Side-chain edits in a minibinder against a DUF6916 domain-containing protein

The target, a DUF6916 domain-containing protein from Rhodobacterales, is represented by this sequence: MPDPTNLTAEDFGPLEGDTVTVEADGIEIEATLLEIKTGGSALREGGGFALLFQGPAEPGLAQATYQVSHAAIGTQHLFLVPVAKTEEGYQYEAIFT

The starting design is a helical minibinder of 68 residues: SRREFLKEFYTEEMFREAFNYAEEQMDGKPDEKIEEFYREYRRIRESGEIDYEELLELVRRILRRYGN

Modelled complex:
């Protein structure tokens, strides 16, 4: 199993285009990993990366820490930022240092 | 669009949530960068017209330093 405190962008590569479960406080949604951002704005202040997730139109998630689960990464506690709304639903970023 | 979403959705509360998360990650260790982020937030908020894309980018910069 990957070490949950040392995930890298490469650990998320297998999830691109796949769905994850996002859960907090009895709310559970599925979101699709659209993009792994390793250059440009993800590198402005450091060497980290960011994940862009496509969630559903309802419910919209507030900015908070959620349990994000997939077989390849187990359950990770990720702080998600809602950054956009499209016709398909809300989009969220998770930023890793 | 993202610009329209940010104008309607993003609030001072979302900045404070990110700032509070960052303080929790610091676990009592002083870090002068957090004061710089707060000063930038104040500048953005106190400008004549709030640029919400700047606010989101500030949140991103905070999380690049203190995030997941």
């Amino acid at each position: 199993m990957p070490d949950p405190t040392n995930l890298t962008a490469e650990d998320f590569g297998p999830l691109e285009g796949d769905t994850v479960t996002v859960e907090a406080d009895g709310i559970e949604i599925e979101a699709t990993l659209l993009e792994i951002k390793t250059g440009g704005s993800a590198l402005r202040e450091g060497g980290g990366f960011a994940l862009l997730f496509q969630g559903p139109a309802e419910p919209g998630l507030a900015q908070a820490t959620y349990q994000v689960s997939h077989a390849a990464i187990g359950t990770q506690h990720l702080f998600l930022v809602p950054v956009a709304k499209t016709e398909e639903g809300y989009q969220y970023e998770a930023i890793f240092t | 669009s993202r610009r329209e979403f940010l104008k309607e959705f993003y609030t001072e509360e979302m900045f404070r949530e990110a700032f509070n998360y960052a303080e929790e990650q610091m676990d009592g260790k002083p870090d002068e960068k957090i004061e710089e982020f707060y000063r930038e937030y104040r500048r953005i908020r106190e400008s004549g017209e709030i640029d919400y894309e700047e606010l989101l980018e500030l949140v991103r910069r905070i999380l690049r330093r203190y995030g997941n």

The site lies mainly on the target's strands. It includes a hydrophobic surface formed by Phe79, Val81, Pro82, Val83 and Ile95, the charged Lys37 and Glu93, and the loop residues Arg44, Gln63 and Thr97. The binder meets it with helices 1, 2 and 4 and its C-terminal residue. All structures and binding outcomes here are computed, not measured in the laboratory. Each mutant is made from and compared with the best design so far, called the reference.

1. With asparagine 68 to serine, the binder likely ranks below the reference. At the binder's C-terminus, Asn68 rests against target Leu78 and Phe96 and hydrogen-bonds to the backbone of Phe79 and Ile95. Serine keeps only a bond from its own backbone to target Thr97, probably because it is too short to bridge the strands. Asparagine stays.

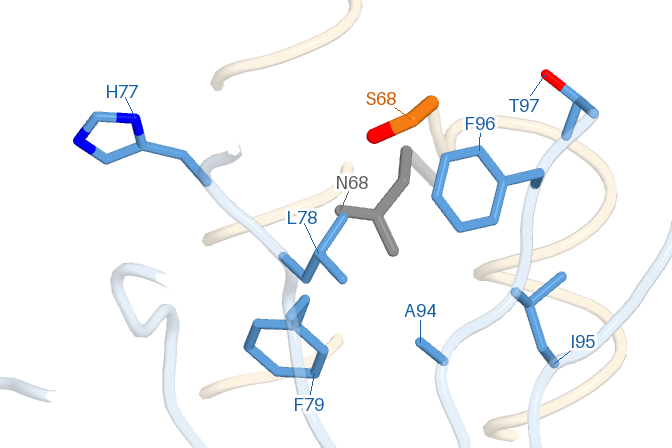
Asparagine 68 to serine, with the old side chain gray, the new one orange and target residues, including Leu78, Phe79, Ile95 and Phe96, blue. Here and below, any dashes link polar atoms that lie close in one sampled model; the description keeps to bonds found in a majority of the models.

2. Given asparagine 20 to glutamate, predicted binding stays level. Neither residue at this helix 2 position makes a lasting contact with the target, which may explain why the added charge matters little. The edit is not kept.

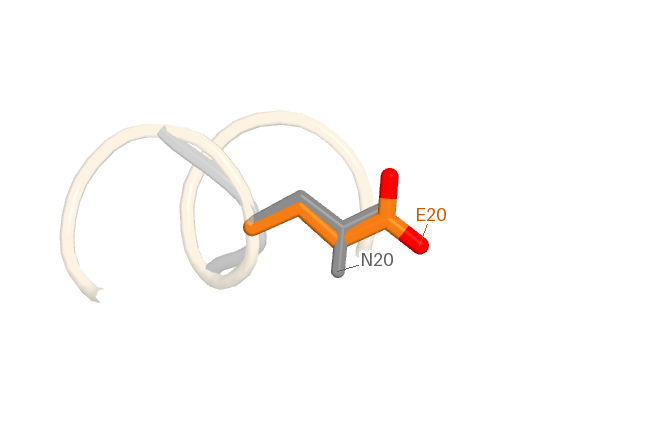
Asparagine 20 to glutamate, with no target residue near enough to be drawn.

3. Methionine 14 to tryptophan with glutamate 57 to tryptophan is a large predicted setback. In the reference, Met14 on helix 2 lies against target Gln63 and Pro82, and Glu57 on helix 4 forms a salt bridge with target Arg44. The mutant cannot be placed reliably on the target. Either bulky ring, or the lost charge pair, could be responsible, and both edits are dropped.

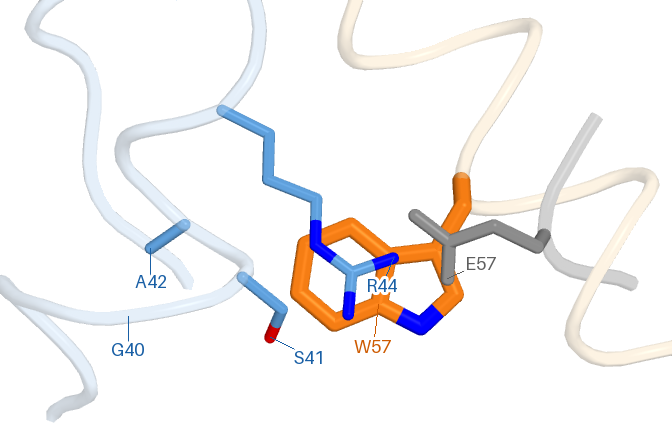
Glutamate 57 to tryptophan, laid onto the reference pose near target Ser41, Ala42 and Arg44.

4. Glutamate 17 to threonine improves modelled binding over the reference. On helix 2, the glutamate only grazes target Gln63 and Phe79, whereas threonine hydrogen-bonds to Gln63. Its short, hydroxyl-bearing side chain seems well placed for that neutral amide, and the gain comes although binder Met14 loses contact with target Pro82. This mutant becomes the reference.

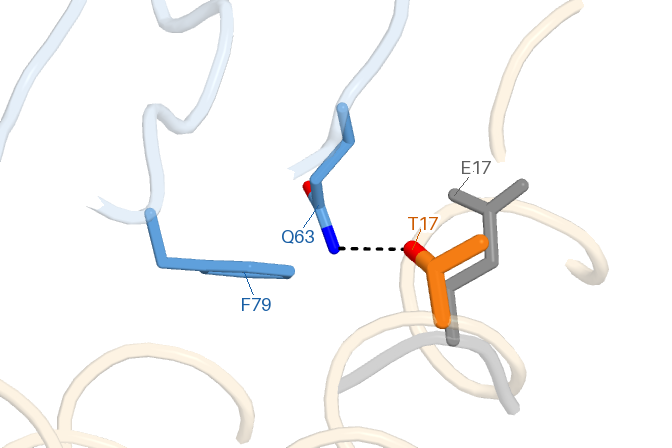
Glutamate 17 to threonine beside target Gln63 and Phe79.

5. Asparagine 68 to tryptophan is predicted to be strongly destabilizing for binding. No dependable bound arrangement emerges. A large indole presumably cannot reproduce the small amide's hydrogen bonds to the backbone of target Phe79 and Ile95, and it may not fit beside Leu78 and Phe96. The reference stands.

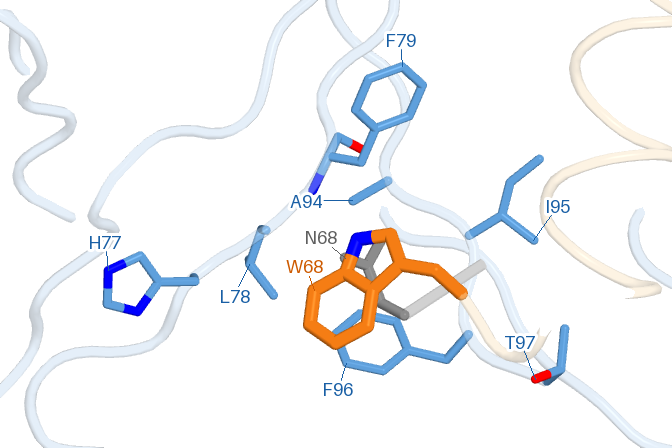
Asparagine 68 to tryptophan with target Leu78, Phe79, Ile95 and Phe96.

6. With tyrosine 21 to phenylalanine and arginine 65 to glutamate, the binder likely ranks above the reference. The ring at position 21, on helix 2, still meets target Phe79 without its hydroxyl, and binder Ala18 now joins it there. Position 65, on helix 4, only brushes target Thr97 with either charge. The contacts suggest better packing around Phe79, though this mutant alone cannot divide the credit. Both edits are carried forward.

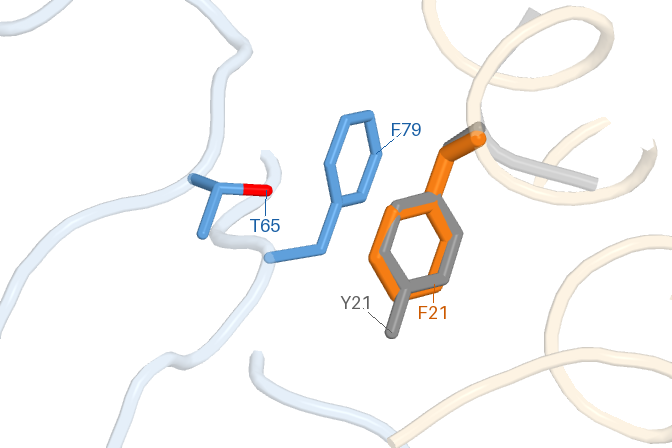
Tyrosine 21 to phenylalanine beside target Thr65 and Phe79.

7. Given phenylalanine 9 to asparagine and phenylalanine 21 to tyrosine, predicted binding drops sharply. In the reference, Phe9 on helix 1 leans on target Tyr90 and Phe21 on target Phe79, but the mutant's position on the target is uncertain. Both edits make a hydrophobic contact more polar, so either may contribute. Neither is kept.

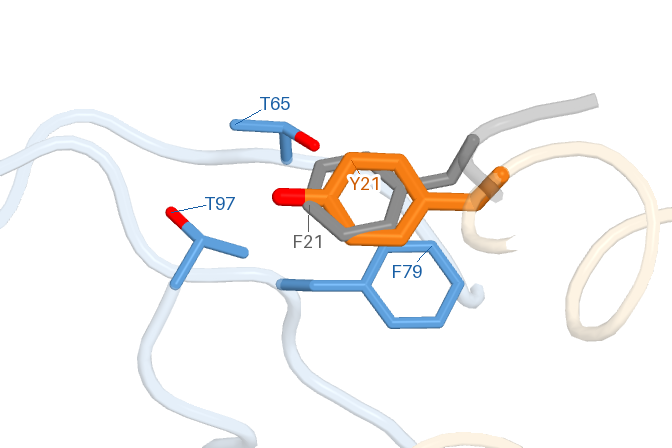
Phenylalanine 21 to tyrosine with target Thr65, Phe79 and Thr97.

8. Phenylalanine 21 to tyrosine alone is a predicted setback. The ring remains against target Phe79, but binder Ala18 loses its contact there, perhaps because accommodating the hydroxyl shifts helix 2. This supports a role for Phe21 in the gain of mutant 6. The loss is smaller than in mutant 7, implying that Asn9 adds to the damage there. The reference is unchanged.

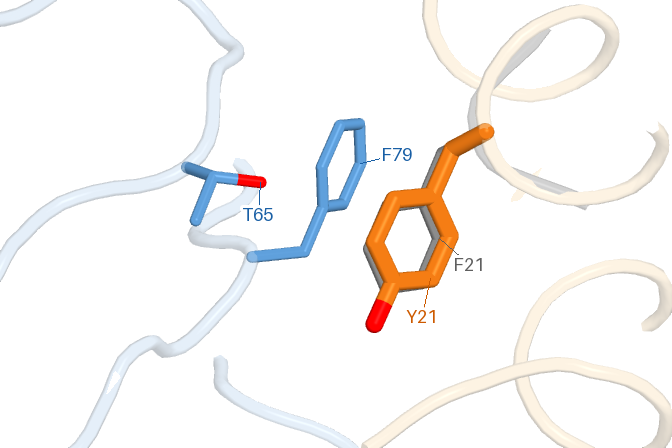
Phenylalanine 21 to tyrosine beside target Thr65 and Phe79.

9. Phenylalanine 21 to threonine with glutamate 65 to histidine makes modelled binding deteriorate greatly. No trustworthy complex is obtained. Binder Glu65 scarcely reaches target Thr97, whereas Phe21 sits against target Phe79, so loss of the aromatic ring is the likelier cause, although it is not isolated. Both edits are discarded.

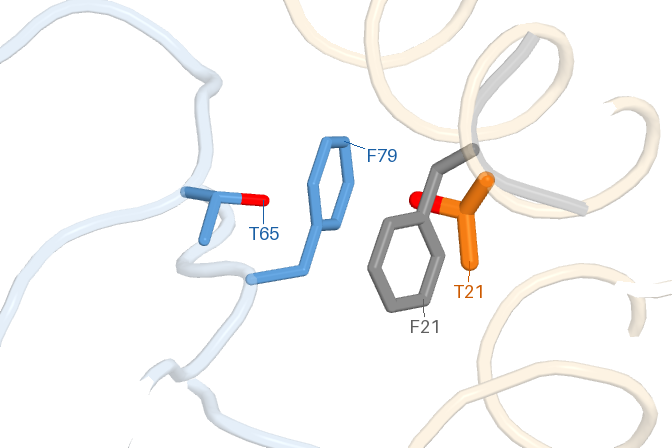
Phenylalanine 21 to threonine, laid onto the reference pose near target Thr65 and Phe79.

10. Arginine 60 to glutamine with asparagine 68 to aspartate is computed to destabilize binding severely. In the reference, Arg60 on helix 4 forms a salt bridge with target Glu93 and lies along Ile95, though close to the like charge of Lys37. Glutamine gives up that charge pair, while aspartate lacks the amide group with which Asn68 can donate hydrogen bonds to the target backbone. The mutant has no reliable placement from which to judge either explanation, and it is set aside.

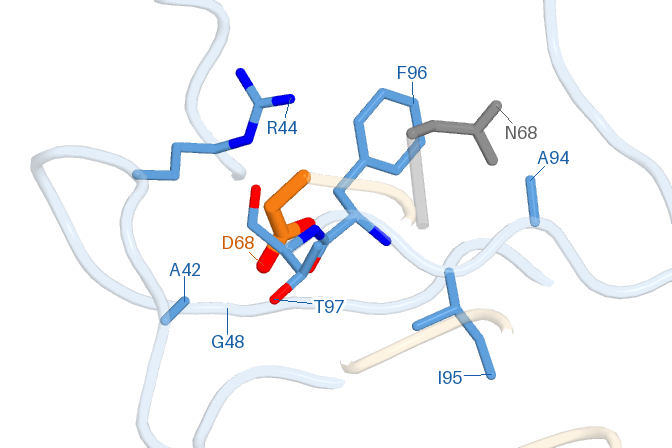
Asparagine 68 to aspartate, laid onto the reference pose near target Arg44, Ile95, Phe96 and Thr97.

11. With alanine 18 to isoleucine and phenylalanine 21 to tyrosine, the binder likely ranks far above the reference. On helix 2, alanine touches only target Phe79, whereas isoleucine spans Phe79 and Gln63. The ring at position 21 keeps its contact with Phe79. Elsewhere, binder Tyr10 gains a hydrogen bond to the backbone of target Pro82, binder Thr17 settles against target Gln63, and binder Leu63 reaches target Val81, although the backbone of binder Met14 loses its bond to Gln63. Since Tyr21 alone is unfavorable in mutant 8, the gain points to Ile18, whose branched side chain plausibly fills space that alanine leaves empty. Both edits enter the reference.

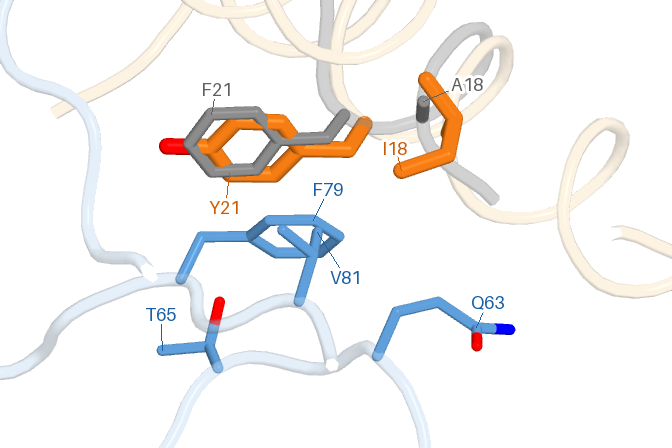
Alanine 18 to isoleucine and phenylalanine 21 to tyrosine with target Gln63, Thr65, Phe79 and Val81.

12. Given phenylalanine 9 to aspartate and leucine 56 to tryptophan, predicted binding falls steeply. In the reference, Phe9 covers target Pro82 and Tyr90, and Leu56 on helix 4 meets target Val83. How the mutant would sit is unresolved. A charge on a nonpolar patch and an oversized ring beside Val83 are both plausible causes, and neither edit is retained.

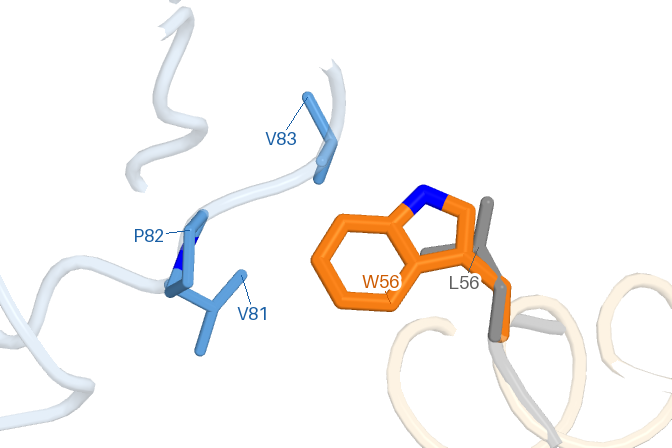
Leucine 56 to tryptophan, laid onto the reference pose near target Val81, Pro82 and Val83.

13. Lysine 7 to arginine with phenylalanine 9 to asparagine is a major predicted setback. Position 7, on helix 1, has no persistent target contact with either residue. Asn9 gives up the ring's packing against target Pro82 and Tyr90, and binder Leu63 parts from target Val81. Lost hydrophobic contact may contribute, but the effects of the two edits cannot be separated. The reference stands.

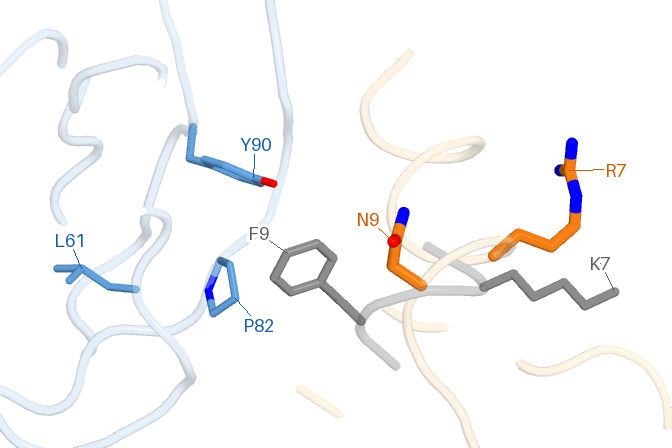
Phenylalanine 9 to asparagine and lysine 7 to arginine with target Leu61, Pro82 and Tyr90.

14. Asparagine 68 to aspartate weakens modelled binding relative to the reference. Similar in shape, aspartate retains contact with target Phe96 and a hydrogen bond to the Phe79 backbone. However, it loses the side-chain bond to the Ile95 backbone, a backbone bond to Thr97 and the packing against Leu78 and Phe79, consistent with a need for the amide's donor group. A new bond from binder Arg2 to the backbone of target Val83 does not make up the difference, and asparagine stays.

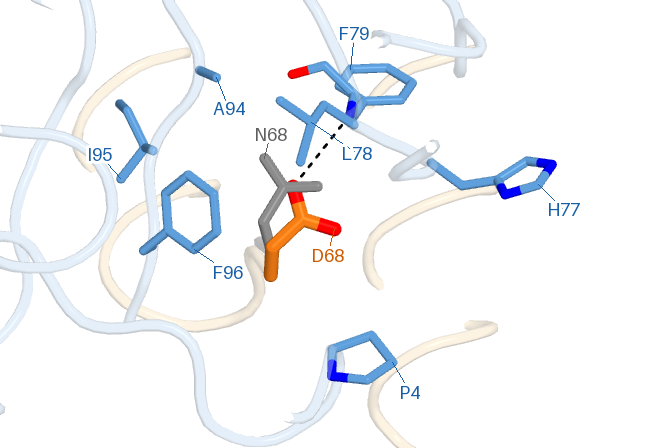
Asparagine 68 to aspartate with target Leu78, Phe79, Ile95 and Phe96.

15. Asparagine 68 to phenylalanine is expected to destabilize binding. The ring touches only target Phe79, and all hydrogen bonds at this position disappear. Binder Thr17 also loses target Gln63, and binder Val59 loses target Val81, while binder Arg2 and Phe9 gain contacts with target Val83 and Ala62, respectively. The binder appears to shift once its terminal bonds are gone. The edit is dropped.

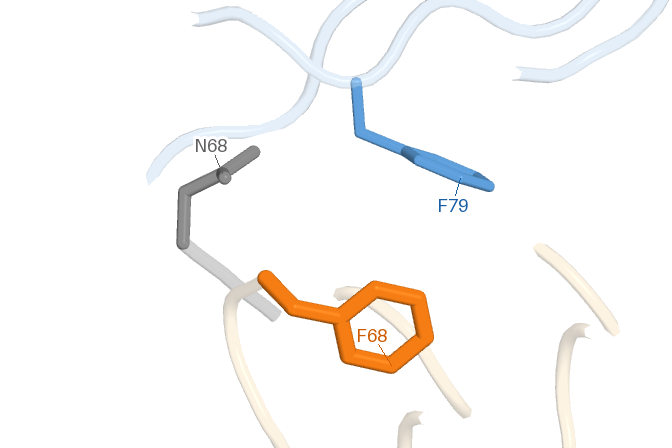
Asparagine 68 to phenylalanine beside target Phe79, with the old binder laid onto the new pose.

16. With phenylalanine 5 to valine and arginine 60 to tyrosine, the binder likely ranks far below the reference. On helix 1, Phe5 contacts target Pro82 through Lys85 as well as Tyr90, whereas valine only skims Lys85. Binder Tyr60 stays against target Ile95 but replaces the salt bridge to Glu93 with a hydrogen bond and packing. The lost aromatic surface and the lost charge may both matter, despite a new contact between binder Phe9 and target Ala84. Neither edit is kept.

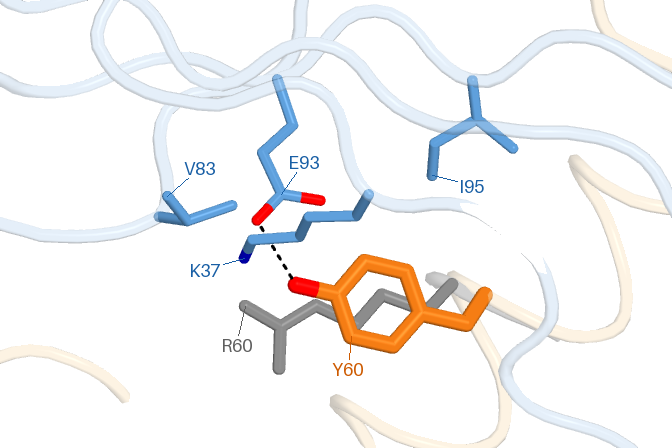
Arginine 60 to tyrosine with target Lys37, Val83, Glu93 and Ile95.

17. Given tyrosine 10 to phenylalanine and threonine 17 to glutamate, predicted binding drops. Without its hydroxyl, the binder's loop residue 10 cannot hydrogen-bond to the backbone of target Pro82. Binder Phe9 also leaves Pro82, and binder Leu63 leaves target Val81. Glu17 preserves both the bond to target Gln63 and the packing there, so the missing hydroxyl is the more apparent cause, though an unproven one. The reference is unchanged.

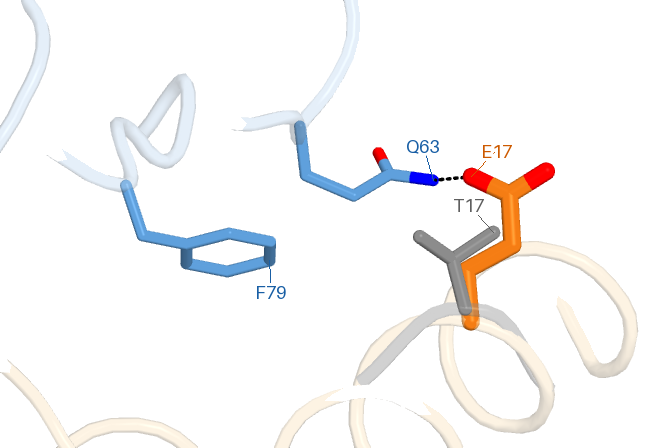
Threonine 17 to glutamate beside target Gln63 and Phe79.

18. Phenylalanine 9 to asparagine with glutamate 65 to arginine is a neutral change in the prediction. Asn9 again loses target Pro82 and Tyr90, while binder position 65 stays at the fringe of the site, near target Thr97. The contacts do not explain why this mutant fares so much better than mutant 13, which also carries Asn9. The edits are not adopted.

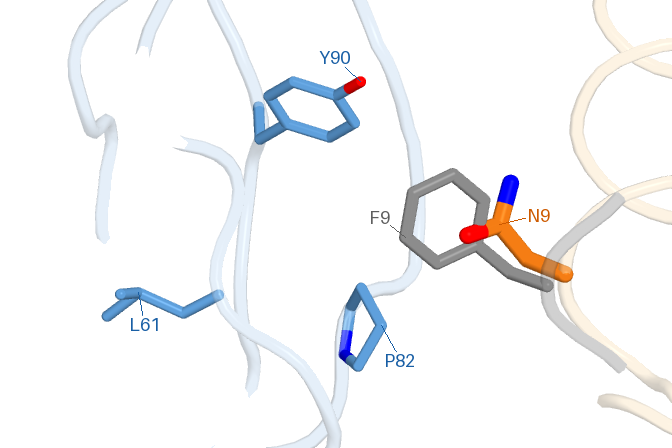
Phenylalanine 9 to asparagine with target Leu61, Pro82 and Tyr90.

The best design overall is mutant 11, which is predicted to bind far better than the starting design, with a confidently modelled interface. Its net edits are glutamate 17 to threonine, alanine 18 to isoleucine and arginine 65 to glutamate, position 21 having returned to tyrosine.

Its sequence is: SRREFLKEFYTEEMFRTIFNYAEEQMDGKPDEKIEEFYREYRRIRESGEIDYEELLELVRRILREYGN

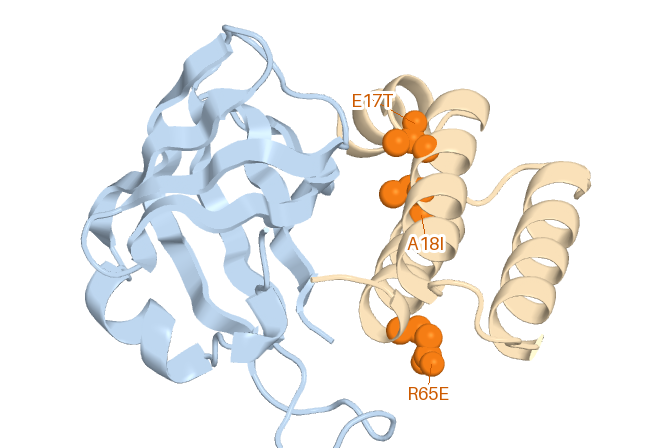
The final complex, with the target pale blue, the binder pale orange and side chains that differ from the start as orange spheres.

Against this target, the predictions favor close hydrophobic packing around its Phe79, supported by well-placed hydrogen bonds. On binder helix 2, this means isoleucine rather than alanine at 18, an aromatic ring at 21 and a hydrogen-bonding partner for target Gln63, such as threonine, at 17. Phenylalanine outranks tyrosine at 21 alongside Ala18 but is untested alongside Ile18. At binder position 68, asparagine is preferred to serine, aspartate, phenylalanine and tryptophan, apparently because its compact amide bonds to the backbone of two target strands.

Other preferences are less certain because they rest on paired edits. The predictions favor keeping binder Phe5, Tyr10 and Leu56 along the target strand bearing Pro82 and Val83, and binder Arg60 opposite target Glu93. Phenylalanine is the safer choice at binder position 9, although one mutant loses it without evident cost. The aliphatic binder residues Val59 and Leu63 cover target Val81 but are never varied, while binder positions 20 and 65 make little or no contact. The computed outcomes argue against shrinking the interface aromatics, replacing the terminal asparagine or introducing tryptophan at contact positions, since every mutant with an added tryptophan ranks far below its reference.